# A nanobody against Dinoroseobacter polyphosphate kinase

A tryptophan, lying beside a tyrosine on one strand, marked the site where this nanobody met its target, polyphosphate kinase from Dinoroseobacter. Around it lay several loops and a helix carrying both hydrophobic and acidic side chains. All structures and binding effects here were model predictions, and experiments might show otherwise.

Target sequence: MKALRAFCAVSWLAPAWVAAASLPAFAHPHIFIDAGATLVFDEEGRLGAVRIVWAYDSLFSLVVVEERGLDPDFDGVLEPGEAEQLSGFDMNWIEGFAGDSYLLAGGAEVPLTRPLEYDAAYEEGRVVSTHLRALETRVAVGAEPVILQIYDPTYYTSYEIDLPVRLENAPEGCVAEVYVPDPEAASEQLVAALQEFAGSDDPLFEDDFPAVGDLFAHEVRVTCGP

Starting nanobody: EVQLVESGGGLVQPGGSLRLSCTASGMILSDYPSGWYRQAPGNQRELAATINTGGIIKYADSVKGRFTISRDKNTVYLQMNSLKPEDTAVYYCHLLFRGPGGQEFYYWGQGTQVTVSS

Structure prediction before any mutation:
């Protein structure tokens, strides 16, 4: 019995190293978002827009509603109409923010507009926002996947695509599938990147955390067949 | 459930000192930028001192050299020395949260009154 528990020290090395690699001094991620998406096709059967859903974690949701003075009862329930005051709270993007949603077709990024439509609601203690982004160039979807990635390059925000993913007006034969990276493989690459970073002279380590957020990117992969 | 509870306010003579404390429960305070704002009657709430997660500190010019911010895992402190009547205000501790688009959201304590009587 004790020998089996001493043998568990090997598994301790792997999980402990991954946990240590997330380092409190960098405190990532800080926000957890459950994401959903609707891929919107036009009348000609081309992908024309994506509608993104962000369901914020309960801590961040509490901060948002209290900052706006919207939870008077401490029971976590908003009055009718108070939830409408949330609309747009997360849509005044700073310069350079790409929206944490990226569309790839044929291996090339397809630019998305800034949000065209947006709203927010409060559901069971969580703020849920939506926003629509148009493709600047509409894309025909065939057998080669068109990929929607949802991730924060700095890994300040963790996204999981675990809310519904839908196709709207899609041609017959289109399907959407969610890809989730292997969390163990992603964690191993993070540890390797941090070790390589730490092996250099240290002024860059504090100011220039590796841009490793794509290692954790969830994807929606859309194909359309005959 | 997250709460910020301030303590240490009160009445003090000009030139005196006070030490404010703000304790977070339900989270680790040092994982977020934190600090102190103050609001005198008839004024907008204004910055007094902040400390970010990396330990970078900012003071308002009006308190620089007299106030010292510090923190541990769950508590942020404001040591206030050489107090003046114009320091009379309600002092609010806060945590700072950032949304995906860079929007900042403040989470406030209920405030503690500091009164510097002449």
């Amino acid at each position: 019995m004790k020998a089996l528990r001493a043998f568990c020290a090997v598994s301790w090395l792997a999980p402990a190293w991954v946990a240590a690699a997330s380092l409190p001094a960098f405190a990532h991620p800080h926000i957890f978002i459950d994401a959903g998406a609707t891929l919107v096709f036009d009348e000609e059967g081309r992908l024309g827009a994506v509608r993104i859903v962000w369901a914020y974690d309960s801590l961040f949701s509490l901060v948002v509603v209290e900052e706006r003075g919207l939870d008077p009862d401490f029971d976590g329930v908003l009055e009718p109409g108070e939830a409408e005051q949330l609309s747009g709270f997360d849509m005044n993007w700073i310069e350079g923010f790409a929206g944490d949603s990226y569309l790839l077709a044929g291996g090339a990024e397809v630019p998305l507009t800034r949000p065209l439509e947006y709203d927010a609601a409060y559901e069971e203690g969580r703020v849920v926002s939506t926003h629509l982004r148009a493709l600047e160039t509409r894309v025909a979807v065939g057998a080669e996947p068109v990929i929607l990635q949802i991730y924060d390059p700095t890994y300040y925000t963790s996204y999981e695509i675990d809310l519904p993913v839908r196709l709207e007006n899609a041609p017959e034969g289109c399907v959407a599938e969610v890809y989730v990276p292997d969390p163990e493989a992603a964690s191993e690459q993070l540890v390797a990147a941090l070790q390589e970073f730490a092996g250099s002279d240290d002024p860059l380590f504090e100011d220039d955390f590796p841009a490793v957020g794509d290692l954790f990117a969830h994807e929606v992969r859309v194909t359309c067949g005959p | 459930e997250v709460q910020l509870v301030e303590s240490g306010g009160g009445l003090v003579q000009p030139g005196g000192s006070l030490r404010l404390s703000c304790t977070a429960s339900g989270m680790i305070l040092s994982d977020y930028p934190s600090g102190w704002y103050r609001q005198a009657p008839g004024n907008q709430r204004e910055l007094a001192a902040t400390i970010n997660t990396g330990g970078i500190i900012k003071y308002a010019d009006s308190v620089k050299g007299r106030f010292t911010i510090s923190r541990d895992k769950n508590t942020v402190y404001l040591q206030m020395n050489s107090l003046k009547p114009e320091d009379t205000a309600v002092y609010y501790c806060h945590l700072l949260f950032r949304g995906p688009g860079g929007q900042e959201f403040y989470y406030w304590g209920q405030g503690t009154q500091v009164t510097v009587s002449s």

Numbering runs sequentially along each chain and follows no antibody scheme. At the start, CDR3 made most of the interface. Its P100 rested against that aromatic pair, target W54 and Y56, while binder F97, F105 and Y107 lay along the target helix spanning L59 to E67. Each variant was built on the current lead, initially this starting design, and compared with it.

## G99→T + G102→R

Both CDR3 glycines made only glancing contact, G99 with target I31 and F60, and G102 with target I94. The predicted interface improved, and this variant became the current lead.

T99 now lay against target D90, and R102 leaned on target I94 while forming a salt bridge with D152. The pose also shifted: binder M27 replaced V2 and F97 against target L59, P100 reached target I31, and Q103 gained a hydrogen bond to the target's M91 backbone, while R98 lost its backbone bond to target Y156. Filling space the glycines had left empty probably helped, though neither substitution could be credited alone.

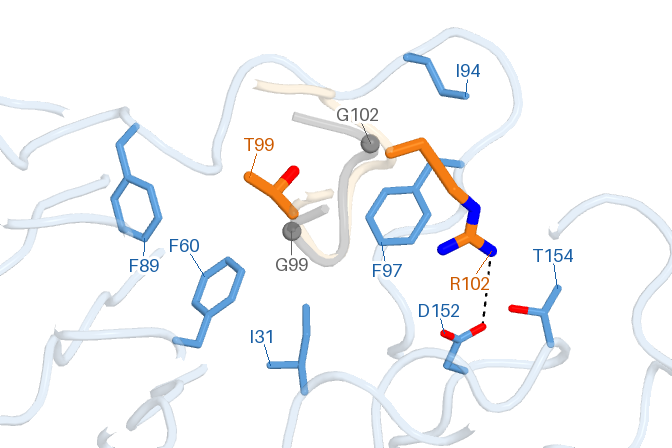
G99→T + G102→R, with old side chains gray, new ones orange and target residues blue, including I31, F60, I94 and D152. These views use one predicted model apiece and draw its polar contacts as dashes; the description keeps to bonds found in a majority of the models.

## L96→F

L96, near the start of CDR3, had no consistent contact with the target. Phenylalanine made predicted binding much weaker, and the substitution was dropped.

The complex could no longer be modelled reliably, so no contacts explained the loss. The larger ring may have disturbed the base of the loop.

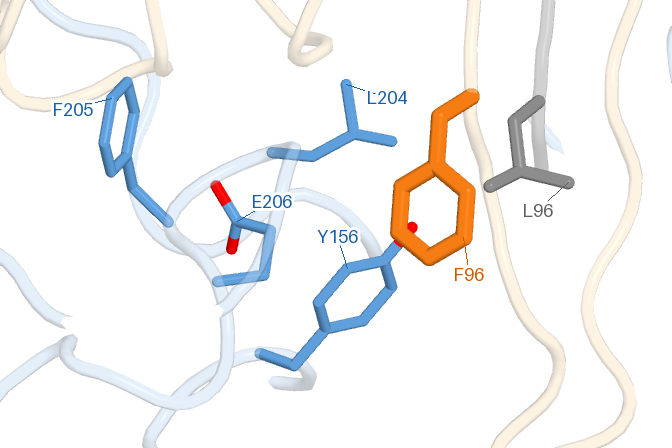
L96→F with target Y156, L204, F205 and E206.

## F97→W

In the current lead, binder F97 in CDR3 rested against V63 of the target helix. When tryptophan was modelled there, the complex was destabilized, so phenylalanine stayed.

The indole reached target L59 and F60 as well as V63. Touching more of the helix therefore brought no benefit, perhaps because the extra bulk compromised the fit of neighbouring residues.

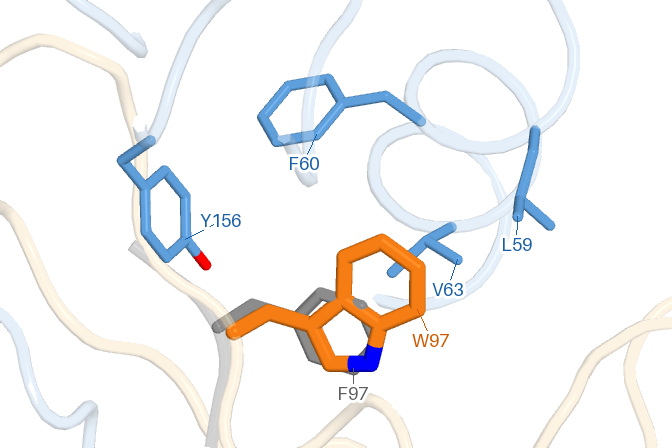
F97→W with target L59, F60, V63 and Y156.

## Y32→F + G101→R

Y32 in CDR1 grazed target H30 and L59, while G101 in CDR3 formed a backbone-to-backbone hydrogen bond with target I94. The variant was predicted to be a far poorer binder than the current lead and was discarded.

No dependable binding geometry emerged. Arginine could have crowded the close backbone approach that glycine allowed, but the loss of the tyrosine hydroxyl might equally have contributed.

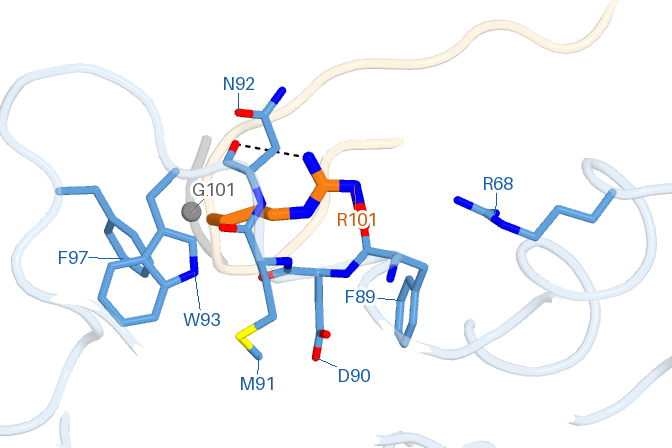
G101→R with target residues including F89, D90, M91, N92 and W93.

## Y107→F

Y107, at the end of CDR3, lay against target V63 and E66 and hydrogen-bonded to the latter. Predicted binding improved, and F107 was carried into the new lead.

The ring kept both neighbours and added target E67. The hydrogen bond was evidently dispensable in the model. Without its hydroxyl, the ring may have settled better against the valine and the nonpolar stems of the glutamates.

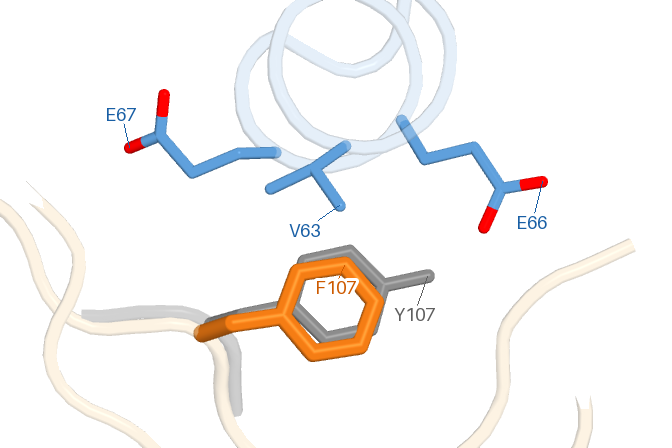
Y107→F with target V63, E66 and E67.

## N52→T

N52 in CDR2 only brushed target L204 and F205. With threonine in place, the nanobody was expected to bind about as before, and the current lead was retained.

T52 made no persistent target contact. Losing so marginal an interaction apparently cost little.

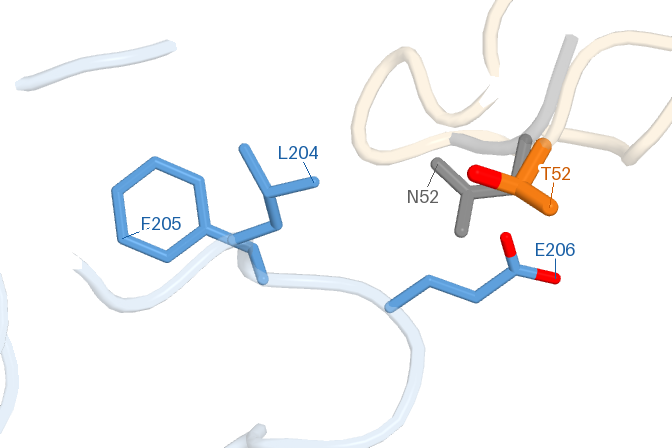
N52→T with target L204, F205 and E206.

## R98→N + G101→A

In CDR3, R98 lay against target Y156 and formed a salt bridge with D207, while G101 made its backbone bond to target I94. The predicted interface was worse than that of the current lead, and neither substitution was kept.

N98 stayed against Y156 and added a backbone hydrogen bond to it, but lost the salt bridge. A101 touched target W93 and F97 and gave up the I94 bond, while binder R102 gained a hydrogen bond to target T154. The new contacts seemingly failed to repay what was lost, though the cost could not be divided between the two positions.

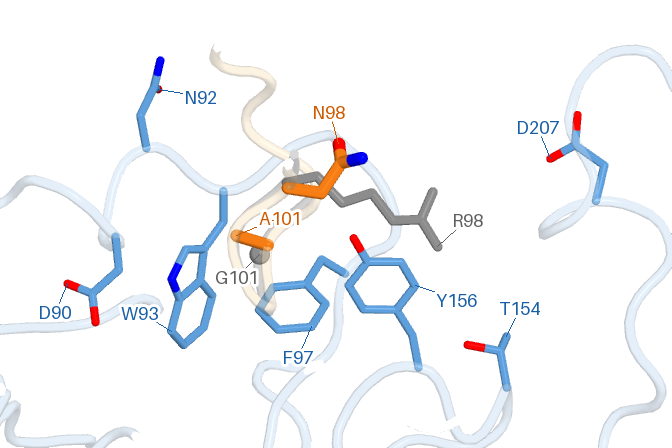
R98→N + G101→A with target residues including W93, F97, T154, Y156 and D207.

## N52→R + F107→N

Binder N52 skimmed target L204 and F205, whereas F107 covered V63, E66 and E67 on the target helix. Together the substitutions made predicted binding much weaker, and both were rejected.

The model found no convincing placement for the nanobody. Replacing the ring with a small polar amide plausibly removed important packing, but a long, charged arginine at 52 could also have interfered.

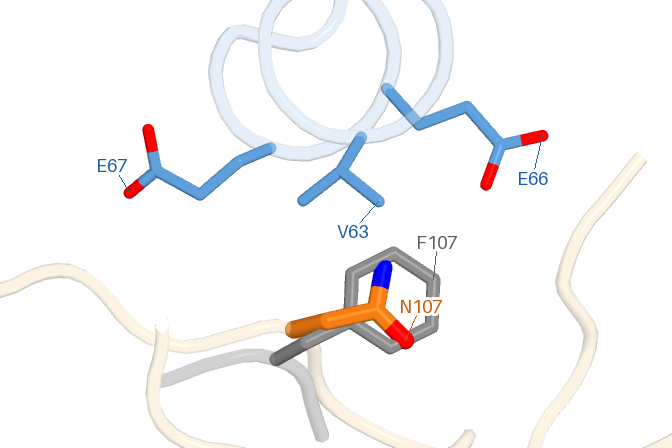
F107→N with target V63, E66 and E67.

## T53→S + R102→G

T53 in CDR2 lightly touched target E206, and R102 in CDR3 leaned on target I94. The modelled complex was less stable, so the current lead stood.

S53 gained a hydrogen bond to E206, while the restored glycine scarcely reached I94. This fitted a useful role for the arginine's long side chain, although the accompanying serine prevented a clean test.

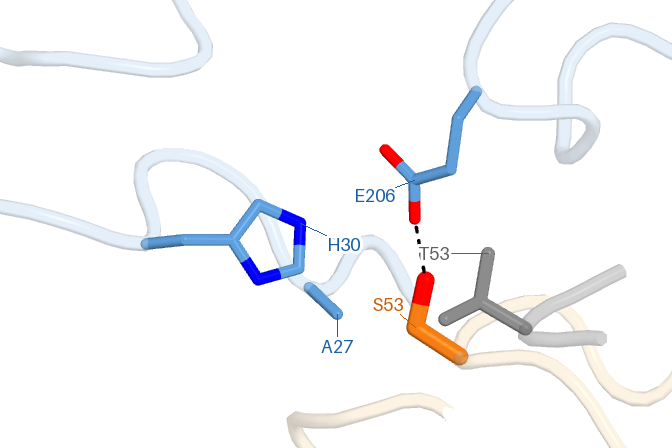
T53→S with target A27, H30 and E206.

## P100→H

Binder P100 nestled among target I31, W54 and Y56. The histidine variant was predicted to be a much poorer binder and went no further.

It gave no trustworthy bound structure. Proline offers a compact nonpolar ring and restrains the backbone, and the larger, more polar histidine probably supplied neither the fit nor the loop shape.

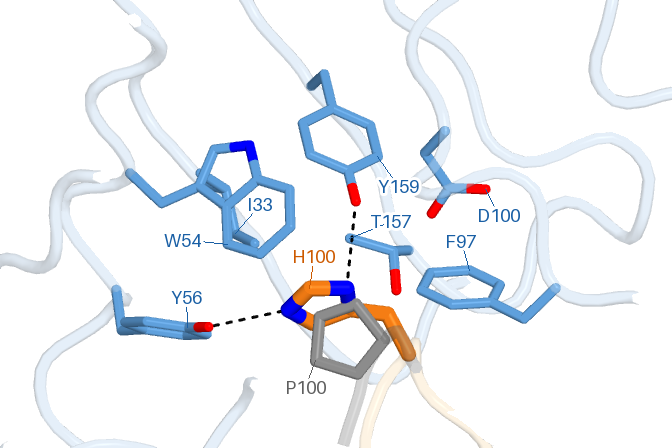
P100→H with target residues including I33, W54, Y56 and Y159.

## Y32→F + G55→E

Binder Y32 sat at the fringe of target H30 and L59, and G55 in CDR2 had no regular target partner. Predicted binding was severely impaired, and the pair was set aside.

F32 still grazed L59, E55 found no partner, and binder F97 gained contact with target F60. These small changes did not explain so large a loss. Both variants containing Y32→F had fared very poorly, but each carried a second substitution.

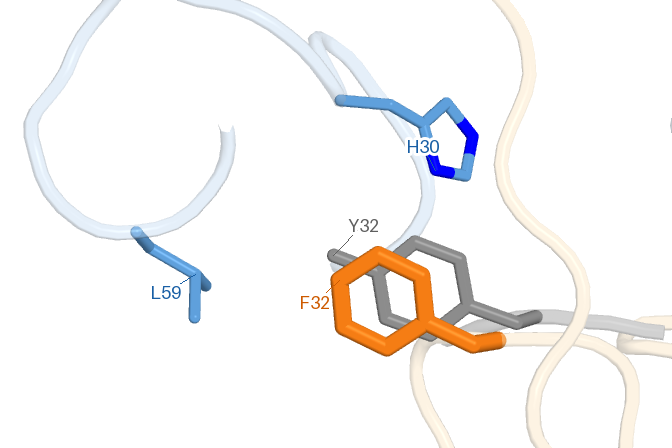
Y32→F with target H30 and L59.

## N52→I + Q103→R

Binder N52 made its faint contact with target L204 and F205. Q103 in CDR3 hydrogen-bonded to the target backbone at F89, M91 and N92 and lay against D90 and N92. With both replaced, the nanobody was expected to bind much as before, leaving the current lead in place.

I52 just reached L204. R103 kept the backbone bond to N92 and rested against N92 and I94, while binder T99 lost target F89 and D90 and binder Y32 settled against target H30. Gains and losses may have roughly cancelled.

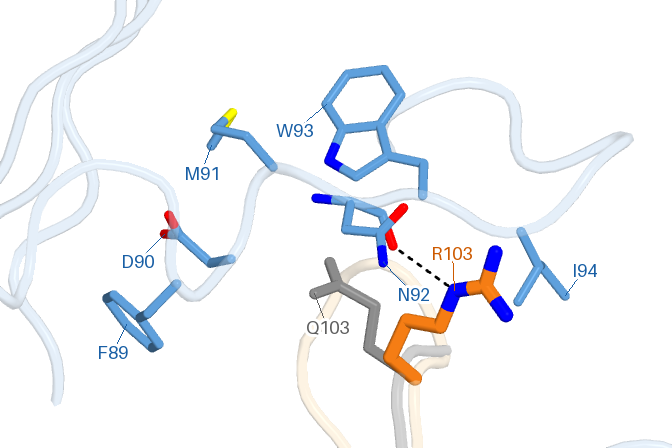
Q103→R with target F89, D90, M91, N92, W93 and I94.

## R98→Q + P100→N

Binder R98 engaged target Y156 and D207, and P100 sat against target I31, W54 and Y56. The predicted interface was far worse, and the variant was not adopted.

Q98 retained Y156, adding a backbone hydrogen bond, but lost the salt bridge. N100 contacted target I33, W54, Y56 and T157 and hydrogen-bonded to Y56 and Y159. Meanwhile binder G101 lost its bond to target I94, and T99 and Q103 came away from target D90. Removing the proline may have reshaped the loop, although the missing charge at 98 could share the blame.

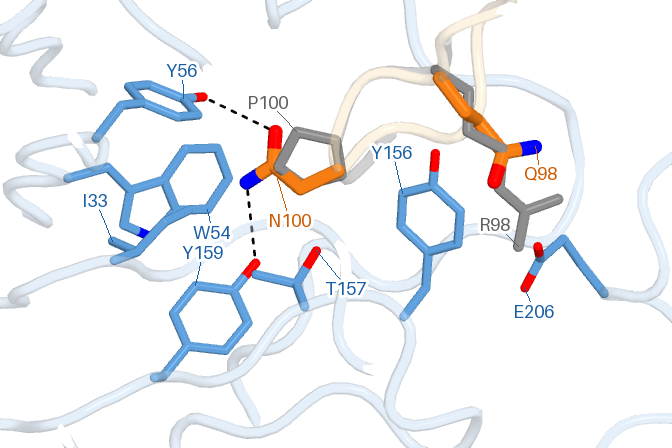
R98→Q + P100→N with target residues including W54, Y56, Y156 and Y159.

## P33→V + G55→S

Neither P33 in CDR1 nor G55 in CDR2 had a lasting contact with the target. The substitutions made predicted binding weaker and were not retained.

V33 and S55 also stayed clear of the target, so the contacts offered no explanation. Since proline and glycine both influence backbone geometry, altered loop conformations were one possibility.

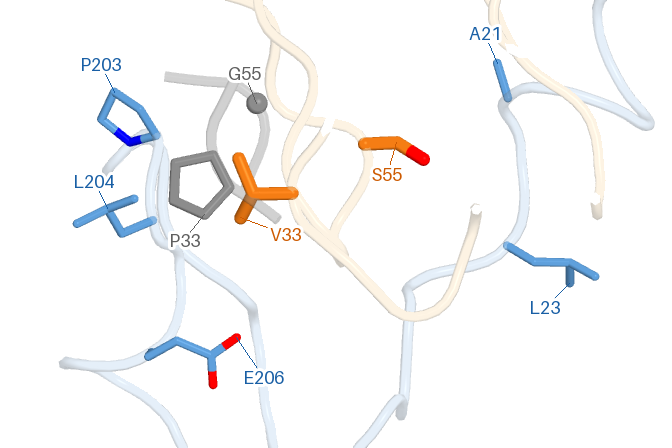
P33→V + G55→S with target A21, L23, P203, L204 and E206.

## The final design and what the target favored

The best design carried G99→T + G102→R + Y107→F. It was predicted to bind far better than the starting nanobody, with moderate confidence in the modelled interface.

Final nanobody: EVQLVESGGGLVQPGGSLRLSCTASGMILSDYPSGWYRQAPGNQRELAATINTGGIIKYADSVKGRFTISRDKNTVYLQMNSLKPEDTAVYYCHLLFRTPGRQEFYFWGQGTQVTVSS

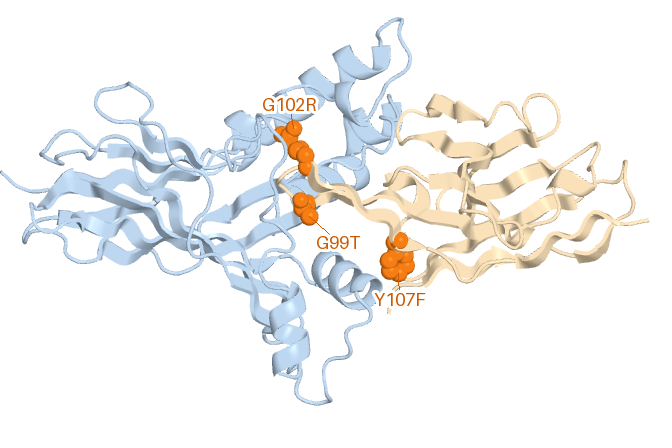
The whole final complex, with the target pale blue, the binder pale orange and side chains differing from the start as orange spheres.

The predictions favored an interface carried by CDR3. Along the target helix, binder F97, F105 and F107 supplied aromatic packing around V63, with phenylalanine preferred over tryptophan at 97 and over tyrosine at 107. Binder P100 offered a compact nonpolar ring to target I31, W54 and Y56, and R98 supplied a positive charge for target D207. Against the target loop from F89 to I94, the favored combination was a small threonine at binder position 99, glycine at 101 for backbone pairing, a long arginine at 102 and a hydrogen-bonding side chain at 103, where arginine was tolerated alongside I52.

The predictions argued against added bulk at binder positions 96 and 97 and against replacing P100 with a polar residue. Variants altering R98, G101, Y32, P33 or G55 also lost ground, though always with a second substitution present. Position 52 accepted threonine without benefit. Extra contacts alone were a poor guide, and the designs that fared best kept the proline's packing, the salt bridge to target D207 and the backbone pairing with target I94 together.